Editing a minibinder against a TfoX N-terminal domain protein

The starting design is a 77-residue, four-helix minibinder that rests against the strands and loops of its target, a TfoX N-terminal domain-containing protein. Every structure and outcome here is computed, and none is measured.

Target sequence: MAYDEVLAERVREQLEATEPVTAKKMFGGLVFMAQGNTVAGVVGDELFVRVAPEDTVEALTRPGARPFEVKGRVSKGWLLVAGEVLDDDVLDDWLHLGWEAAAELPPK

Starting design: PFFEGYEEYEREVRELIREVARAYGKSEEEVRRKIRRFLREMGGPPPMLLNYAAVKAPDDPELRRDFDRDIEEILRQ

A model of the two together, with the target as the first chain:
């Protein structure tokens, strides 16, 4: 497995406390979608999560957070969070941001 | 569409699209179209997951196998 299955199960459980999500395995990671929009996912031992523009500056001050960046280009609206900082309360706070960001998107 | 940044994601993976097209004997346009369709169905997924996996795949045989399988599935559609 190219992603932390224990972290992924924790993510699924906390997301589904709000509403059902669909999980899809891709490119070695696991992506969780609600109403056709990706809310969050797991790759390696890290969480990636959608964050609204108005929340991004504050979110980047949180321990273990960094922009989702590849080859020097930042993927707007997405952050990576190190799994080592993700206790249940911290994870819940991150997933709340993901749900708020996804709520700004139309259903598909 | 709400996902104007979706087109930006496609531009970010252009080199990957070229390499996939070359490896599988497909045109770049076909590969781009199929990857774009797949990513759109994901509700604006981070194309950076594709690039993240591509960067890590040389050092992780399981990730490489998952990556290749998923690309093949996308191209089969």
């Amino acid at each position: 497995m190219a992603y932390d299955e224990v972290l992924a199960e924790r993510v699924r459980e906390q997301l589904e406390a709000t509403e059902p999500v669909t999980a899809k395995k891709m490119f070695g990671g696991l992506v969780f979608m609600a109403q056709g929009n990706t809310v969050a996912g797991v790759v390696g031992d890290e969480l990636f999560v959608r964050v609204a523009p108005e929340d991004t500056v504050e979110a980047l001050t949180r321990p273990g957070a960094r922009p989702f960046e590849v080859k020097g280009r930042v993927s707007k609206g997405w952050l990576l969070v190190a799994g080592e900082v993700l206790d249940d309360d911290v994870l819940d706070d991150w997933l709340h941001l993901g749900w708020e960001a996804a709520a700004e998107l139309p259903p598909k | 569409p709400f996902f104007e940044g979706y087109e930006e994601y496609e531009r970010e993976v252009r080199e990957l699209i070229r390499e996939v097209a070359r490896a599988y004997g497909k045109s770049e346009e076909e590969v781009r179209r199929k990857i774009r369709r797949f990513l759109r169905e994901m509700g604006g997924p981070p194309p950076m997951l594709l690039n993240y996996a591509a960067v890590k795949a040389p050092d992780d045989p399981e990730l490489r196998r998952d990556f290749d399988r998923d690309i093949e599935e996308i191209l089969r559609q």

The binder's second, third and fourth helices surround the target's Phe27, a loop residue. Binder Met42 and Leu49 lie against the strands, while binder Pro46 and Met48 meet target Phe68. Each round starts from the best design so far, and only edits that improve the prediction are kept.

What happens to binding with F38M+D70S? Binder Phe38 in helix 2 and Asp70 in helix 4 both touch target Met26 and Phe27. Predicted binding stays about level, so neither edit is kept. Met38 lets go of Phe27, but serine preserves aspartate's hydrogen bond to that residue's backbone, suggesting the charge is dispensable.

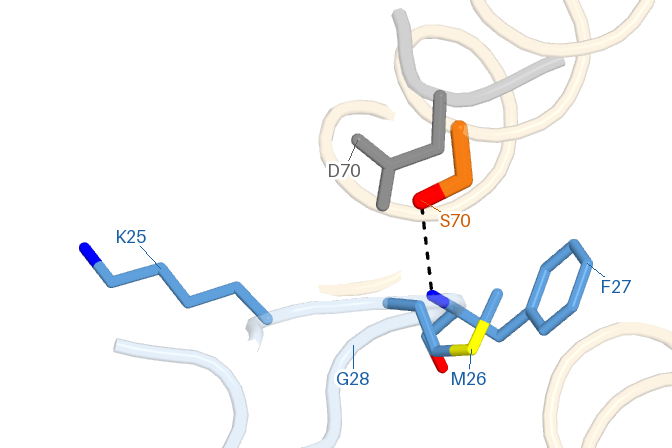
D70S beside target Met26 and Phe27, with the old side chain gray, the new one orange and target residues blue. The close-ups each come from a single predicted structure, whose polar contacts are dashed; a bond that most other predictions lack is treated as absent in the text.

Does Y9D+D70A sacrifice binding strength? Binder Tyr9 in helix 1 hydrogen-bonds to target Ser75, as Asp70 does to the backbone of target Phe27. No, predicted strength is roughly preserved. Both bonds disappear, so neither seems essential here.

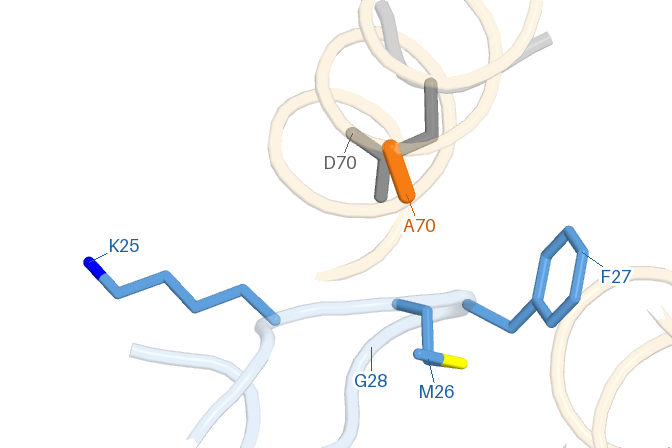
D70A beside target Met26 and Phe27.

Does F38L+M48E reduce binding? Binder Phe38 covers target Met26 and Phe27, and Met48 in helix 3 meets target Phe68, Val70 and Ser75. Yes, modelled binding falls, and no reliable complex emerges. A charge facing that largely nonpolar patch may be costly, though either edit could be responsible.

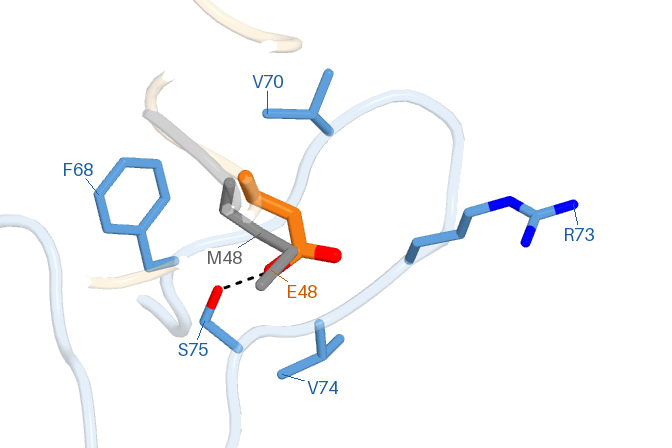
M48E near target Phe68, Val70 and Ser75.

What happens when the binder carries F2Y+L49R? Its loop residue Phe2 has no lasting contact, while Leu49 in helix 3 nestles against target Met26, Val43 and Phe48. Predicted binding deteriorates. The binder's placement becomes uncertain, plausibly because arginine brings charge into a hydrophobic site.

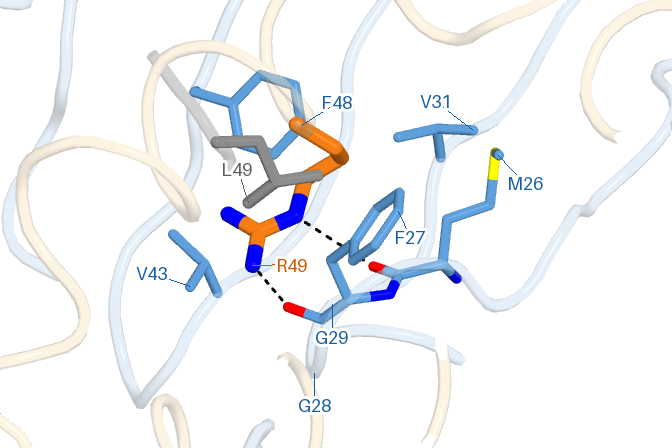
L49R among target Met26, Val43 and Phe48.

Does M42Y+D70S cost binding strength? Binder Met42 in helix 2 touches target Lys24, Met26, Val31 and Met33, and Asp70 bonds to target Phe27. No, predicted strength improves, making this the best design so far. Tyr42 lies against Lys24, Met26 and Met33, and Ser70 keeps the backbone bond. Since D70S earlier belonged to a neutral pair, the likelier contributor is tyrosine, whose broad ring suits those flexible side chains.

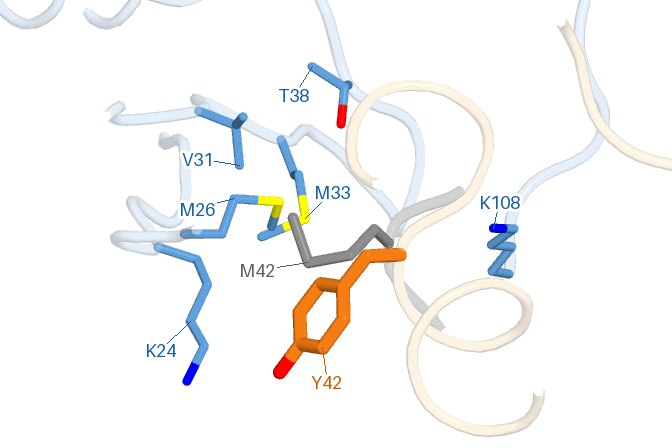
M42Y among target Lys24, Met26 and Met33.

Does Y9D+P45M reduce binding? Binder Tyr9 now bonds to target Arg73 and Ser75, and Pro45, in the loop after helix 2, touches target Val31, Thr38 and Trp78. Yes, computed binding drops. Asp9 only grazes the target, and Met45 shifts to target Met26 and Phe27. Y9D was tolerated before, so losing proline's hold on the loop's shape is the likelier cause.

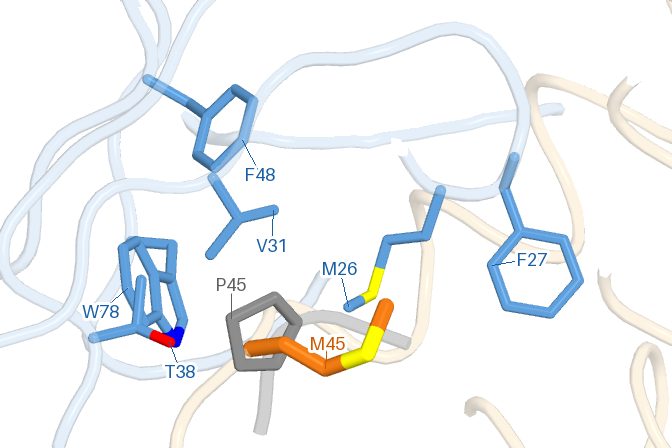
P45M with target Met26, Phe27, Val31, Thr38 and Trp78.

How does binding respond to M48L+S70Q? Binder Met48 now reaches target Phe48, Phe68, Ser75 and Trp78, while Ser70 bonds to target Phe27. Predicted binding deteriorates sharply. Gln70 keeps the bond, but Leu48 retains only Phe68, and binder Glu73 loses its salt bridge to target Lys24. Leucine may lack methionine's reach, or glutamine may crowd its neighbors.

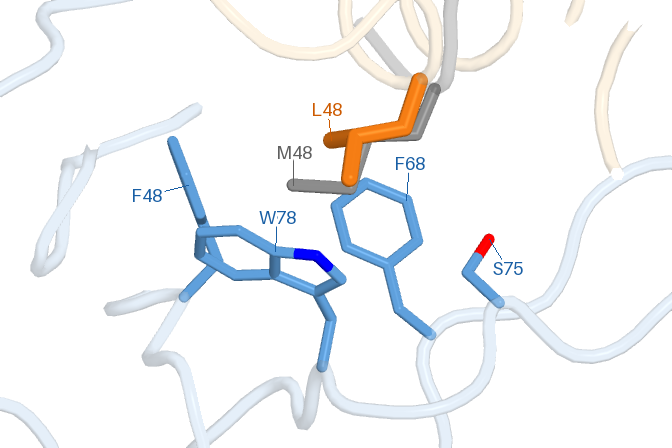
M48L among target Phe48, Phe68, Ser75 and Trp78.

Does P45L+L63E sacrifice strength? Binder Pro45 sits against target Val31, Thr38 and Trp78, and Leu63 in helix 4 against target Ala2 and Gly28. Yes, the predicted loss is large, with no dependable placement. A looser loop and a charge at a nonpolar contact could both contribute.

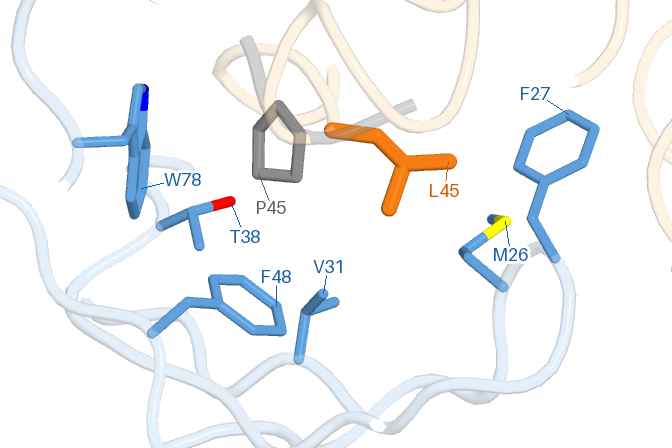
P45L near target Val31, Thr38 and Trp78.

Does V55A+E73G weaken binding? Binder Val55 in helix 3 touches target Val70 and Lys71, and Glu73 in helix 4 pairs with target Lys24. Yes, binding is predicted to weaken. Alanine merely brushes Val70, while glycine gives up the salt bridge and may loosen its helix.

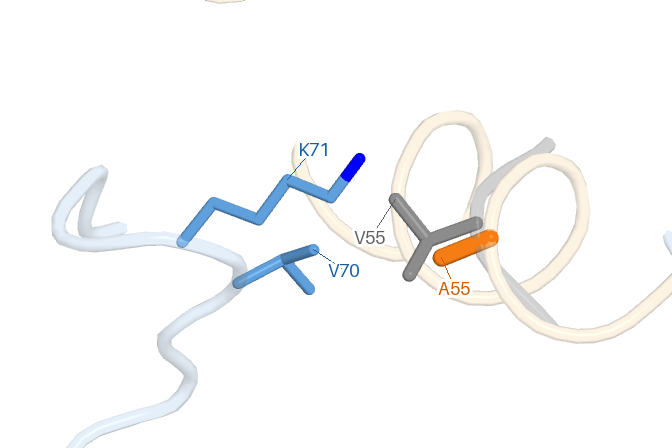
V55A beside target Val70 and Lys71.

What happens with F38Y+K56R? Binder Phe38 rests on target Met26 and Phe27, while Lys56 in helix 3 has no regular partner. Predicted binding improves, and both edits join the best design so far. Tyr38 also reaches target Lys24, and the backbones of binder Tyr42 and Gly43 gain hydrogen bonds to target Thr38. Arg56 sits near another positive charge, target Arg66, so tyrosine seems the likelier help, though neither edit is tested alone.

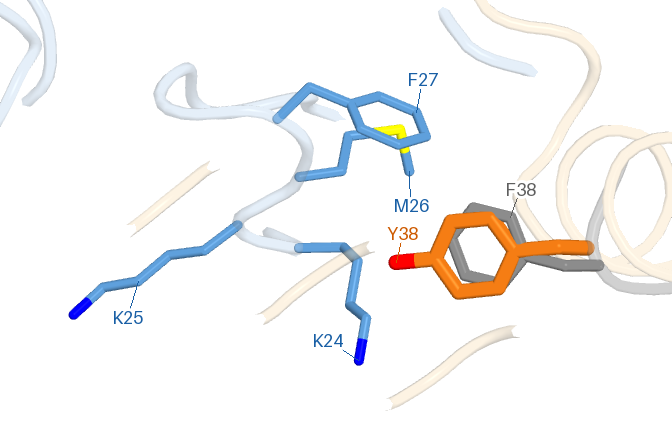
F38Y beside target Lys24, Met26 and Phe27.

Does F2V+F3V give up binding strength? In the binder's opening loop, Phe2 now touches target Pro53 and Phe3 skims target Arg50. Yes, modelled strength declines. Val2 meets target Lys76, and Val3 forms backbone hydrogen bonds with target Val74 and Lys76. These contacts do not readily explain the decline.

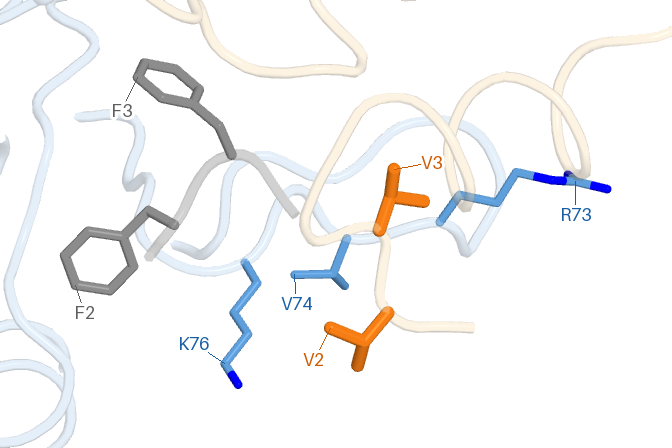
F2V+F3V near target Arg73, Val74 and Lys76, with the old binder laid onto the new pose.

Does D66N+E73S reduce binding? In binder helix 4, Asp66 touches target Gly28 and Glu73 pairs with target Lys24. Yes, predicted binding falls steeply, leaving no trustworthy arrangement to inspect. Removing both negative charges, including the partner of Lys24, may weaken this helix's attachment.

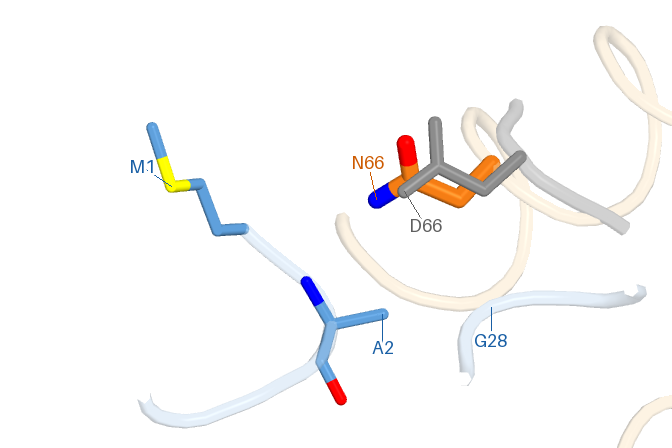
D66N near target Met1, Ala2 and Gly28.

What does Y38K+L39V do to binding? Binder Tyr38 spans target Lys24, Met26 and Phe27, while its neighbor Leu39 hardly reaches Phe27. Computed binding deteriorates greatly. Val39 meets Phe27, but Lys38 finds no stable partner, and the backbone bonds to target Thr38 vanish. Lysine probably replaces the ring poorly and may be repelled by Lys24.

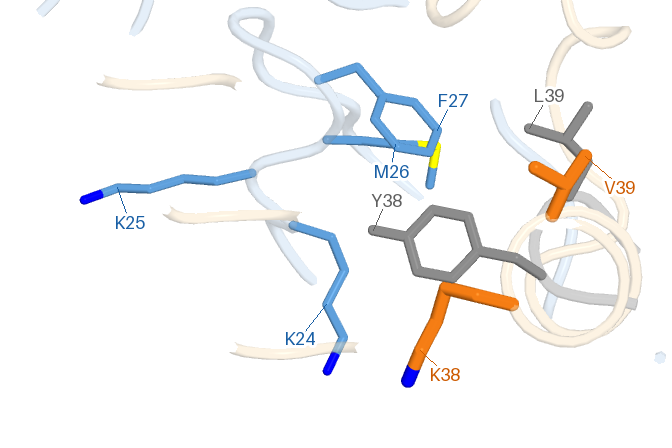
Y38K+L39V beside target Lys24, Met26 and Phe27.

Does G44D+A53K sacrifice strength? The backbone of binder loop residue Gly44 bonds to target Arg50, and Ala53 in helix 3 touches target Phe27. Yes, much of the predicted strength goes, and the binder cannot be placed reliably. The loop may need glycine's flexibility, or lysine may not fit beside Phe27.

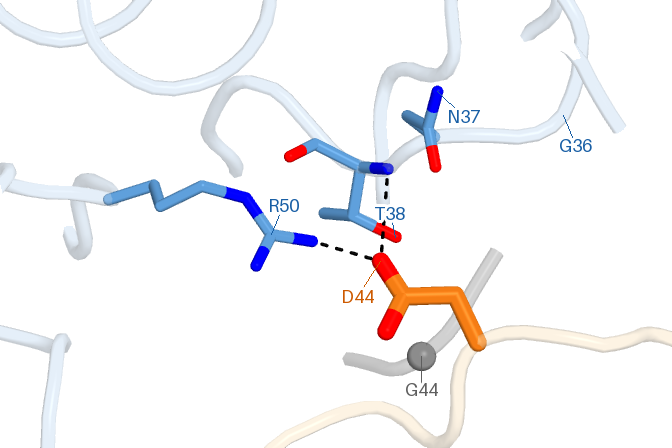
G44D near target Thr38 and Arg50.

Does Y38W+I74M reduce binding? Binder Tyr38 covers target Lys24, Met26 and Phe27, and Ile74 in helix 4 also touches Phe27. Yes, modelled binding drops markedly. Trp38 keeps only Phe27, and Met74 loses steady contact, suggesting that shape matters more here than hydrophobic bulk.

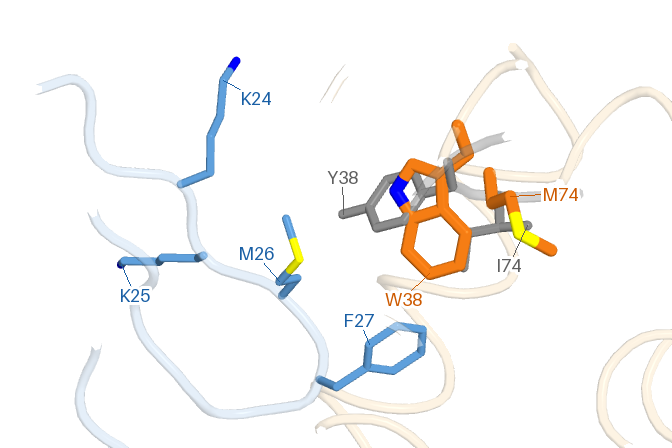
Y38W+I74M beside target Lys24, Met26 and Phe27.

What happens with S70M+E73D? Binder Ser70 bonds to the backbone of target Phe27, and Glu73 pairs with target Lys24. Predicted binding deteriorates severely, with no convincing complex. Methionine may be too bulky, and aspartate may be too short for the salt bridge.

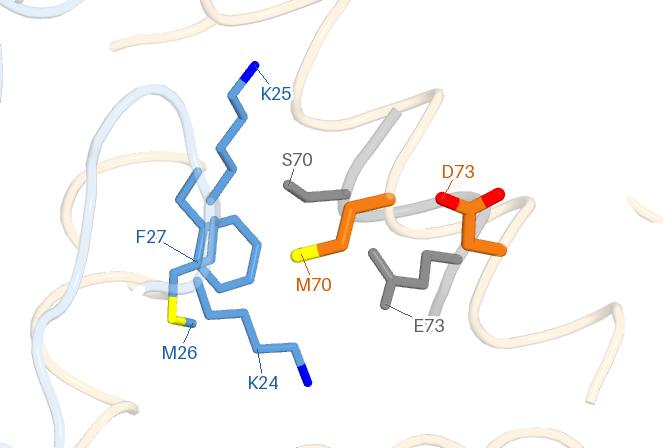
S70M+E73D near target Lys24 and Phe27.

Does L50I+V55E cost binding strength? In binder helix 3, Leu50 touches target Phe27 and Val55 touches target Lys71. No, predicted strength improves, and both edits are kept. Ile50 stays against Phe27, while Glu55 maintains the contact with Lys71 and adds a salt bridge to it, a plausible source of the gain.

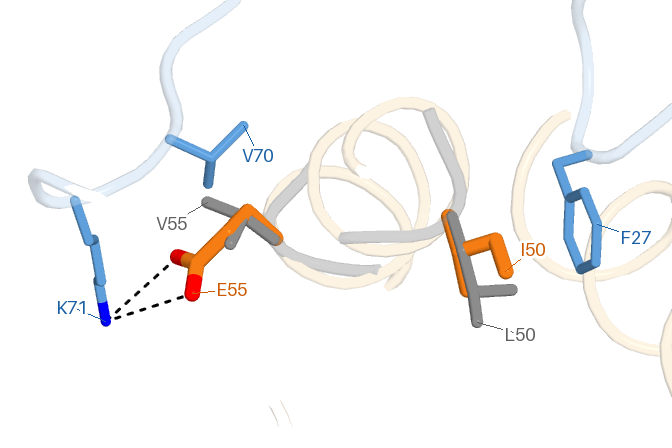
L50I+V55E with target Phe27, Val70 and Lys71.

The best design overall carries F38Y+M42Y+L50I+V55E+K56R+D70S. Its interface is modelled with confidence, and it is predicted to bind far better than the start.

Final design: PFFEGYEEYEREVRELIREVARAYGKSEEEVRRKIRRYLREYGGPPPMLINYAAERAPDDPELRRDFDRSIEEILRQ

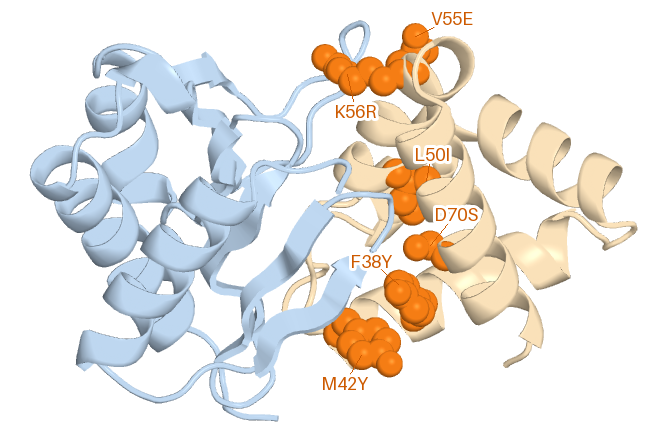
The final complex, with the target pale blue, the binder pale orange and side chains that differ from the start as orange spheres.

So what does this target want? The predictions favor a fitted hydrophobic enclosure for target Phe27, built from binder Tyr38, Ile50, Ala53, Phe67, Ile71 and Ile74, with a small residue such as serine at 70. They favor binder Tyr42 against target Lys24, Met26 and Met33, and nonpolar Pro46, Met48 and Leu49 over the patch around target Phe48 and Phe68. The binder's glycine and proline loop offers backbone bonds to target Thr38 and Arg50, while its glutamates at 55 and 73 pair with target Lys71 and Lys24.

Because the edits come in pairs, the warnings are inferences. In the binder, the predictions discourage charges at 38, 48, 49, 53 and 63, tryptophan at 38, leucine at 48, long side chains at 70, and replacing Gly44, Pro45 or Glu73.